User: The target is a BrnT family toxin from Hyphomicrobiales.

Target sequence: MKRGDIIFEWDEAKRERTRLDRGLDFADAPLFFDGRKIVVIPSPRDGEERWRTIAKIEGAYYALIWMWRGDVLRVISMRRAHAGEERAHRTIHGE

Starting nanobody, numbered sequentially like the target: QVQLQESGGGLVQPGGSLRLSCAASGTITSNSFLGWYRQAPGKERELVASIFPGDATSYAESVEGRFTISRDNVKNTLYLQMNSLKPEDTAMYYCRDLRRGSWGQGTQVTVSS

Here is the predicted structure of the unmutated complex.
């Protein structure tokens, strides 16, 4: 999937599980990069450089875990933000 | 292919300031994913500061409040303003295009009395 000049990819099986289990769709990942206020936290795992982006979307806070795979943004996970992540976003952006 | 060139390193006393620059041959925009890393002798390269779309920034705990990352999209240049420098900040500093994985050649910062 493409948003601006970013191409997004994901595991389709994990996308479906996330949709069923959490009501969230990886296809909404471009919302985290549309210019809205975000907080980005490095989230390395097993030698991989991963990132965690916190965004407010329609009044609620979400976390996207992602990495670069070449020139493509790979979505790893999407969930509701934890309380600490929500507080960080509110504090940094004066909400 | 984006090429990156760091400059602005040098020798400075504790408490001093330096401004590092990273000139990019490609275009830097508000949608760029960019960062500064450093590597001290005998240590692994570590992320120091990063800047993301929407001008979101992130800093390593050891430099927060002292370092500021910024970019100038007209000059295609990434900056790292380093204030209140400490001997522990001594390292080779690298800029990186996070999306493309490109690295610069590095600029040495030495903080010594």
């Amino acid at each position: 999937m493409k948003r601006g000049d970013i191409i997004f990819e994901w595991d389709e099986a994990k996308r479906e599980r996330t949709r069923l289990d959490r009501g969230l769709d990886f296809a909404d990942a471009p919302l985290f990069f549309d210019g809205r206020k975000i907080v980005v936290i490095p989230s390395p795992r097993d030698g991989e450089e991963r990132w965690r982006t916190i965004a407010k979307i329609e009044g609620a806070y979400y976390a996207l875990i992602w990495m670069w795979r070449g020139d493509v943004l790979r979505v790893i996970s999407m969930r509701r933000a934890h309380a600490g992540e929500e507080r960080a976003h509110r504090t940094i952006h004066g909400e | 292919q984006v090429q990156l060139q760091e400059s602005g390193g040098g020798l400075v006393q504790p408490g001093g300031s330096l401004r590092l620059s990273c000139a990019a041959s490609g275009t830097i925009t508000s949608n760029s994913f960019l960062g500064w890393y450093r590597q001290a002798p005998g240590k692994e390269r570590e992320l120091v500061a990063s800047i993301f779309p929407g001008d979101a920034t992130s800093y390593a705990e050891s430099v927060e409040g002292r370092f500021t990352i910024s970019r100038d999209n007209v000059k295609n240049t990434l900056y790292l303003q380093m204030n209140s420098l400490k001997p522990e900040d001594t390292a080779m500093y690298y800029c990186r295009d996070l999306r493309r994985g490109s690295w610069g050649q590095g600029t040495q910062v030495t903080v010594s009395s």

Model: Every structure and binding outcome here is a prediction, with no experimental measurement behind it.

User: Binder Arg99 forms salt bridges with target Asp5 and Asp71, hydrogen-bonds to Asp5's backbone, and lies against Ile6, Trp68 and Asp71. Is Arg99→Phe neutral for binding?

Model: No, it is predicted to be highly detrimental. No reliable pose emerges, perhaps because phenylalanine brings nothing polar to an acidic patch.

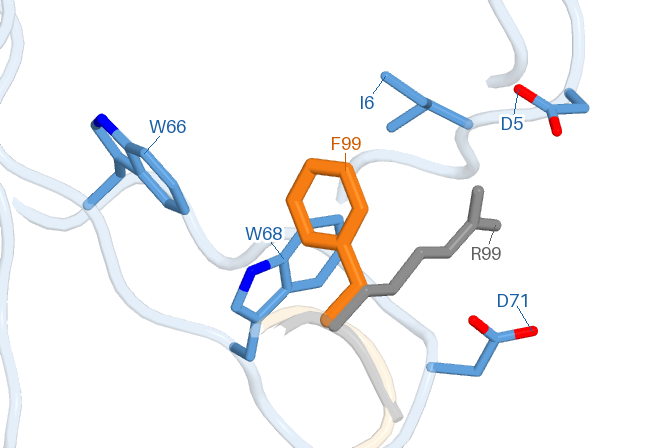
Arg99→Phe overlaid on the parent's pose, with the old side chain gray, the new orange, and target Asp5, Ile6, Trp68 and Asp71 blue. In every panel, a dashed line is a polar contact in that particular model; only those that persist from model to model count as bonds in the text.

User: True or false: Arg99→Gly, removing that same CDR3 side chain, binds less tightly than the parent sequence.

Model: True, predicted binding is weaker. Glycine makes a backbone hydrogen bond with target Asp71, and binder Leu98 moves from target Trp51 to Trp68. Binder Phe33 gains target Leu73, and binder Pro53 gains target Phe33, apparently too little to replace arginine's contacts.

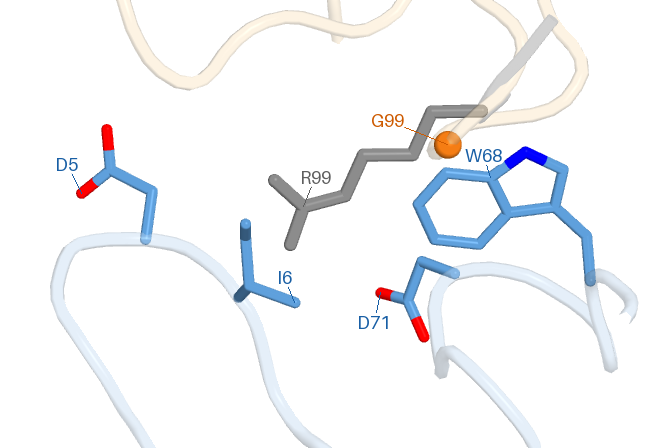
Arg99→Gly beside target Asp5, Ile6, Trp68 and Asp71.

User: In CDR1, binder Phe33 nestles among target Ile6, Phe33, Trp66 and Trp68. Would you expect Phe33→Val to loosen the hold?

Model: Yes, the modelled hold loosens greatly, leaving no dependable pose. Valine is probably too short to fill this aromatic cluster.

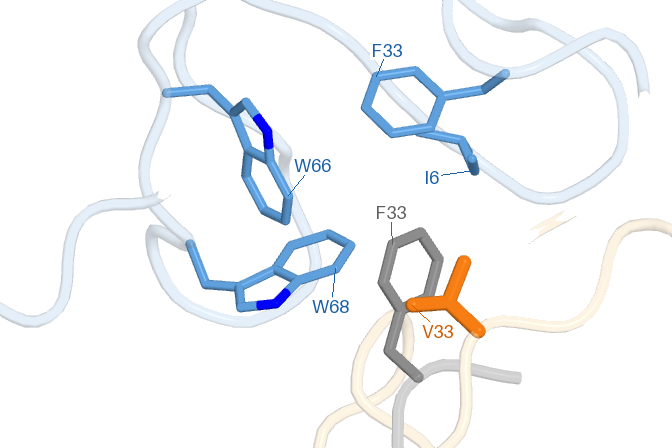
Phe33→Val among target Ile6, Phe33, Trp66 and Trp68.

User: Binder Pro53, in CDR2, only grazes target Ile38. Characterise the outcome of Pro53→Ile.

Model: Predicted binding is severely impaired. Isoleucine reaches target Ile6 and the pose shifts: binder Phe33 trades target Ile6 and Phe33 for Trp51, while binder Phe52 trades target Trp51 for Phe33. Proline may hold the loop in a shape that seats both rings.

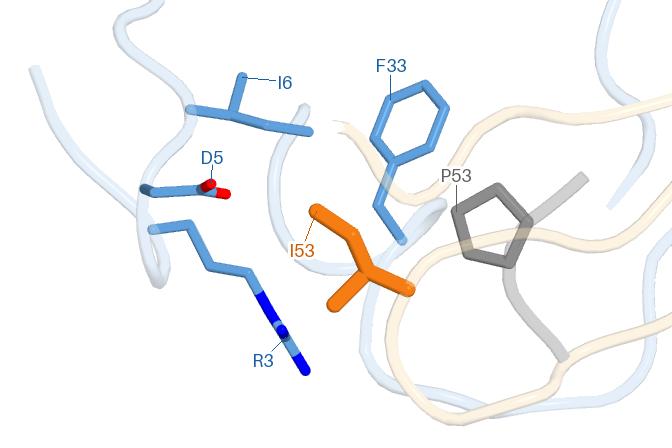
Pro53→Ile near target Arg3, Asp5, Ile6 and Phe33.

User: Neighbouring binder Phe52 rests on target Val40, Trp51 and Trp66. Is binding preserved in the Phe52→Ile mutant?

Model: No, it is predicted to fall sharply, and the binder's placement is uncertain. A branched chain probably cannot match a flat ring against two tryptophans.

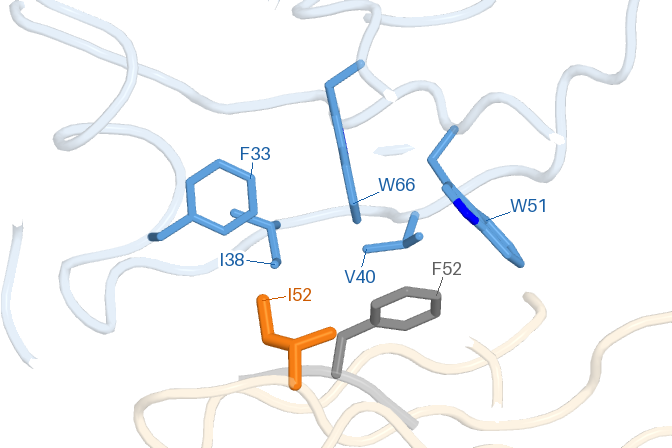
Phe52→Ile with target Val40, Trp51 and Trp66.

User: Back at binder Phe33, between target Ile6 and the aromatic cluster, is Phe33→Trp neutral?

Model: No, it is computed to be detrimental. Tryptophan keeps the three aromatic partners but loses Ile6, and binder Phe52 loses target Trp66. The larger ring may crowd their shared site.

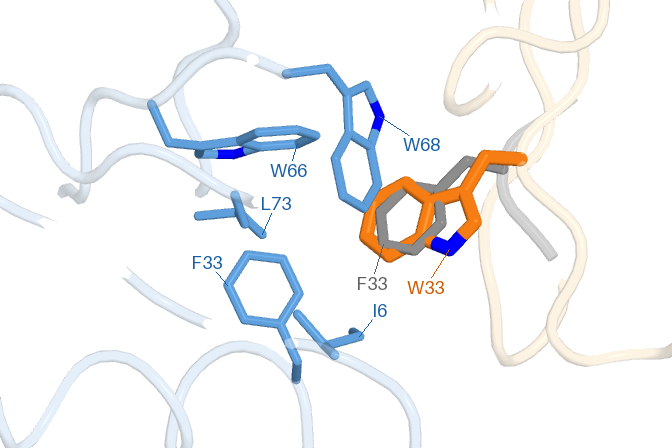
Phe33→Trp among target Ile6, Phe33, Trp66 and Trp68.

User: Binder Ser58, in CDR2, hydrogen-bonds to the backbone of target Val40. True or false: Ser58→Leu binds less tightly than the parent sequence.

Model: False; it is predicted to bind more tightly. Leucine gives up that bond and covers target Pro42 and Trp51, while binder Leu47 loses its contact with Pro42. Burying this nonpolar surface likely outweighs the hydrogen bond. Leu58 joins the parent sequence.

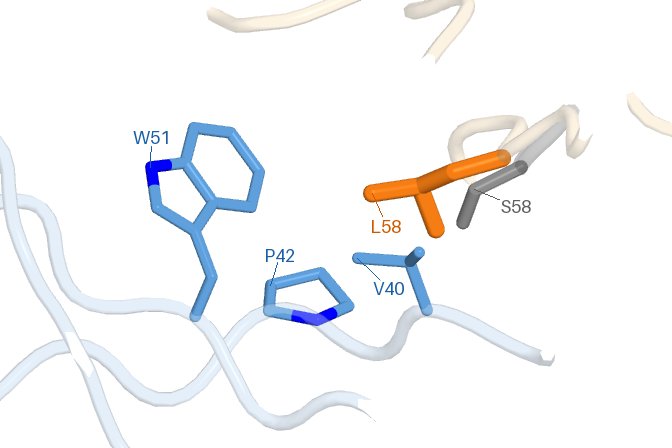
Ser58→Leu beside target Val40, Pro42 and Trp51.

User: Would you expect binder Phe33→Met, replacing the ring against target Ile6 and the aromatics, to loosen the hold?

Model: Yes, the predicted hold loosens. Methionine retains target Phe33, Trp66 and Trp68 but, like tryptophan, misses Ile6. Phenylalanine's shape seems to matter beyond its hydrophobicity.

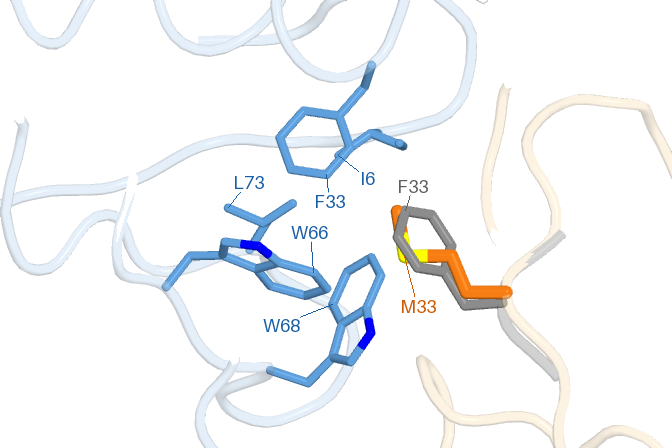
Phe33→Met among target Ile6, Phe33, Trp66 and Trp68.

User: Binder Arg99 bridges target Asp5 and Asp71. Characterise the outcome of Arg99→Lys.

Model: Computed binding is greatly impaired. Lysine keeps the bond to Asp5's backbone and touches target Trp68 and Asp71, but loses both salt bridges and Ile6. Positive charge alone appears insufficient here.

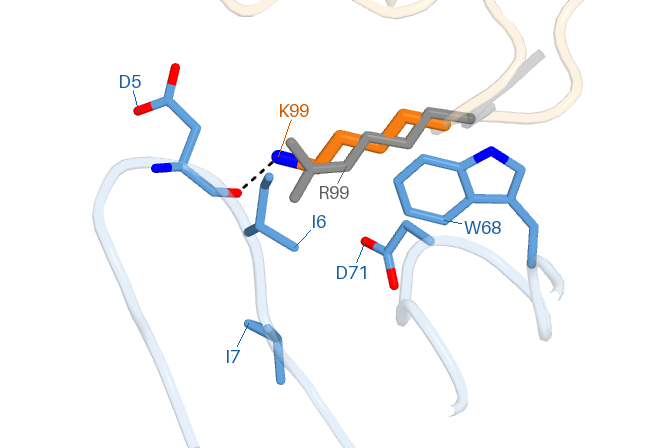
Arg99→Lys beside target Asp5, Ile6, Trp68 and Asp71.

User: Is binding preserved with binder Arg99→Asn, between those same target aspartates?

Model: No, expected binding drops steeply, with no trustworthy pose. Asparagine is polar, but may offer too little surface to target Ile6 and Trp68. Size cannot be everything, since glycine is less damaging.

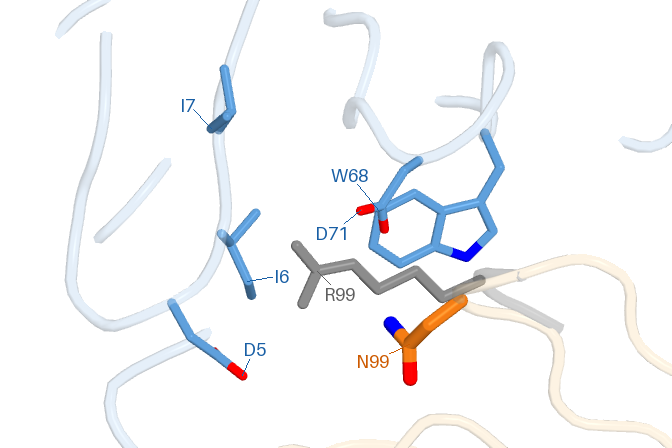
Arg99→Asn overlaid on the parent's pose, with target Asp5, Ile6, Trp68 and Asp71.

User: Is binder Arg99→His, again replacing the arginine that spans those aspartates, a neutral change?

Model: No, it is predicted to be beneficial. Histidine fits against target Asp5, Ile6, Trp68 and Asp71 and hydrogen-bonds to Asp71's backbone. Binder Arg100 takes over the Asp5 salt bridge, while binder Tyr37 and Pro53 settle against target Glu49 and Phe33, respectively. A compact polar ring plausibly suits this partly acidic, partly nonpolar site. The parent sequence now carries His99 and Leu58.

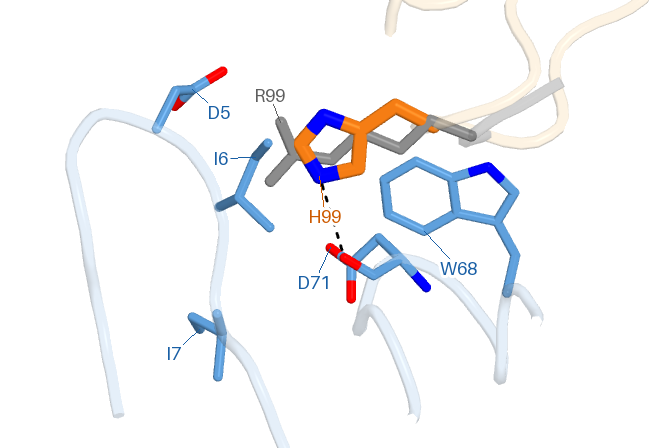
Arg99→His beside target Asp5, Ile6, Trp68 and Asp71.

User: Binder Phe52 still contacts target Val40, Trp51 and Trp66. True or false: Phe52→Met weakens binding.

Model: True, modelled binding is far weaker, and no pose is convincing. Flexible methionine presumably lacks the broad face these tryptophans favor.

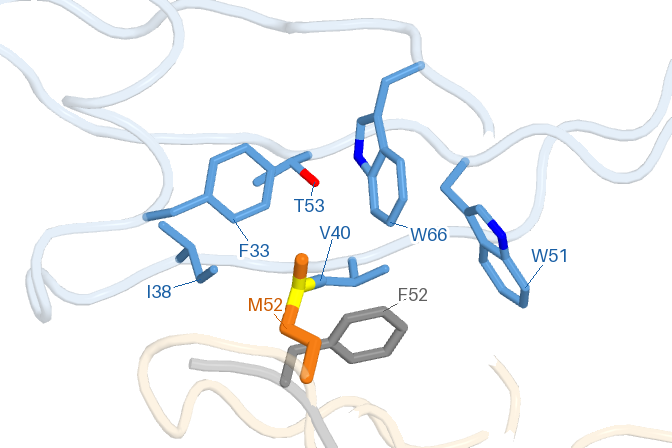
Phe52→Met with target Val40, Trp51 and Trp66.

User: Binder Pro53 now leans on target Phe33. Would you expect Pro53→Tyr to loosen the hold?

Model: Yes, drastically, according to the prediction. The mutant cannot be placed reliably; tyrosine may be too bulky or may reshape the loop.

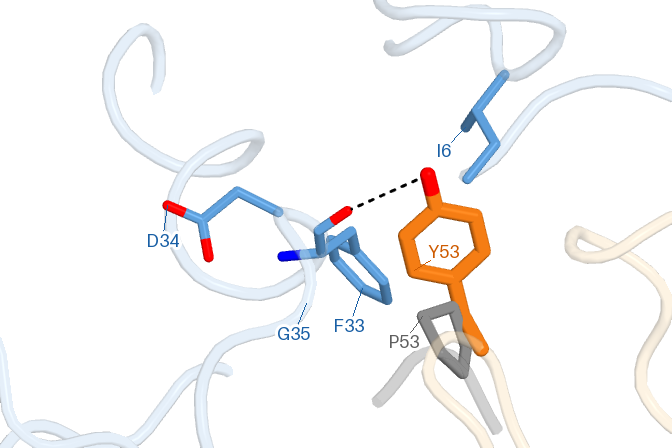
Pro53→Tyr near target Ile6, Phe33, Asp34 and Gly35.

User: In CDR3, binder Arg100 pairs with target Asp5. Characterise the outcome of Arg100→Lys.

Model: Predicted binding is essentially unchanged. Lysine loses the salt bridge and only brushes target Asp71, so a positive charge near the aspartates may be enough. The parent sequence keeps Arg100.

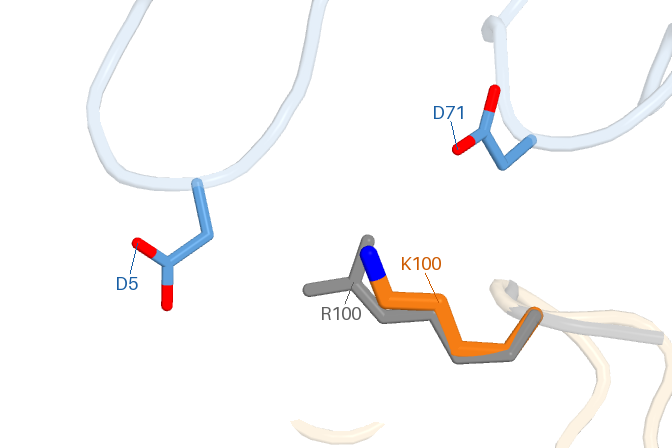
Arg100→Lys near target Asp5 and Asp71.

User: Is binding preserved when binder Phe52→Leu replaces the ring against target Val40, Trp51 and Trp66?

Model: No, computed binding is much reduced, without a credible pose. Alongside isoleucine and methionine, this suggests the site needs an aromatic ring.

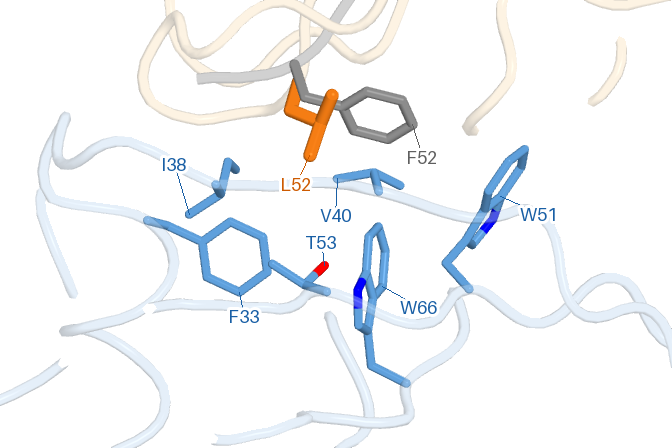
Phe52→Leu with target Val40, Trp51 and Trp66.

User: Is binder Arg100→Asn, at the salt bridge to target Asp5, neutral?

Model: No, it is predicted to be strongly detrimental, although the backbone of binder Leu98 gains a hydrogen bond to target Trp68. Asparagine skims target Asp71 just as lysine does, which points to the missing charge as the likely cause.

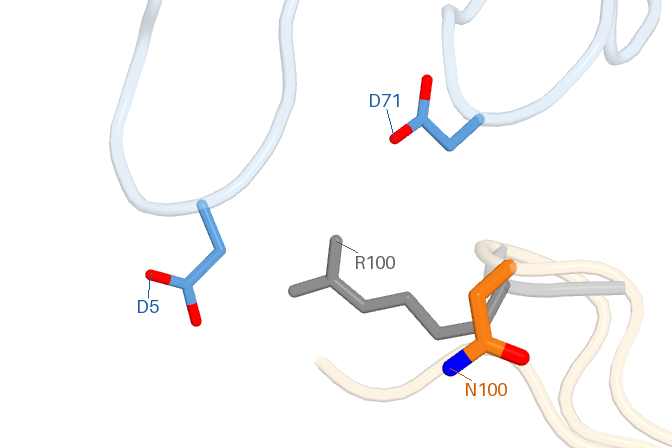
Arg100→Asn near target Asp5 and Asp71.

User: True or false: binder Pro53→Leu, at the contact with target Phe33, binds less tightly than the parent sequence.

Model: True, far less tightly in the prediction, and its pose is unresolved. As with isoleucine and tyrosine, added bulk or lost backbone rigidity may be responsible.

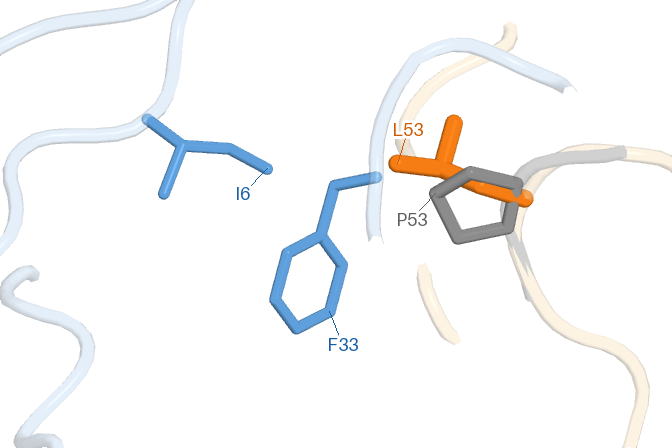
Pro53→Leu near target Ile6 and Phe33.

User: Which design comes out best overall?

Model: The one carrying Ser58→Leu and Arg99→His. It is predicted to bind far better than the starting nanobody, with a confidently modelled interface.

Final sequence: QVQLQESGGGLVQPGGSLRLSCAASGTITSNSFLGWYRQAPGKERELVASIFPGDATLYAESVEGRFTISRDNVKNTLYLQMNSLKPEDTAMYYCRDLHRGSWGQGTQVTVSS

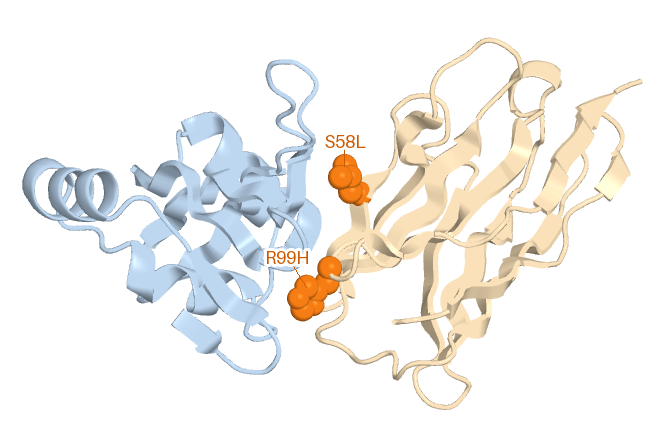
The final complex, with the target pale blue, the binder pale orange, and binder Leu58 and His99 as orange spheres.

User: What does this target want from a binder?

Model: The predictions favor a closely fitted aromatic core: binder Phe33 against target Ile6, Phe33, Trp66 and Trp68, and binder Phe52 against target Val40, Trp51 and Trp66, with compact, rigid Pro53 next in the binder's loop. At binder position 58, they favor nonpolar leucine over target Pro42 and Trp51.

Near target Asp5 and Asp71, they favor histidine's polar ring at binder position 99 and a positive residue, arginine or lysine, at 100. Binder Tyr37 and Arg96 engage target Glu49, binder Leu47 and Leu98 meet target Trp51, and binder Ala56 meets target Ile38, though no edit tests their importance.

The predictions argue against aliphatic replacements for either binder phenylalanine, tryptophan at 33, bulkier residues at 53, and losing the charge at 100. At 99, charge, aromaticity or polarity alone appears inadequate, and so does removing the side chain.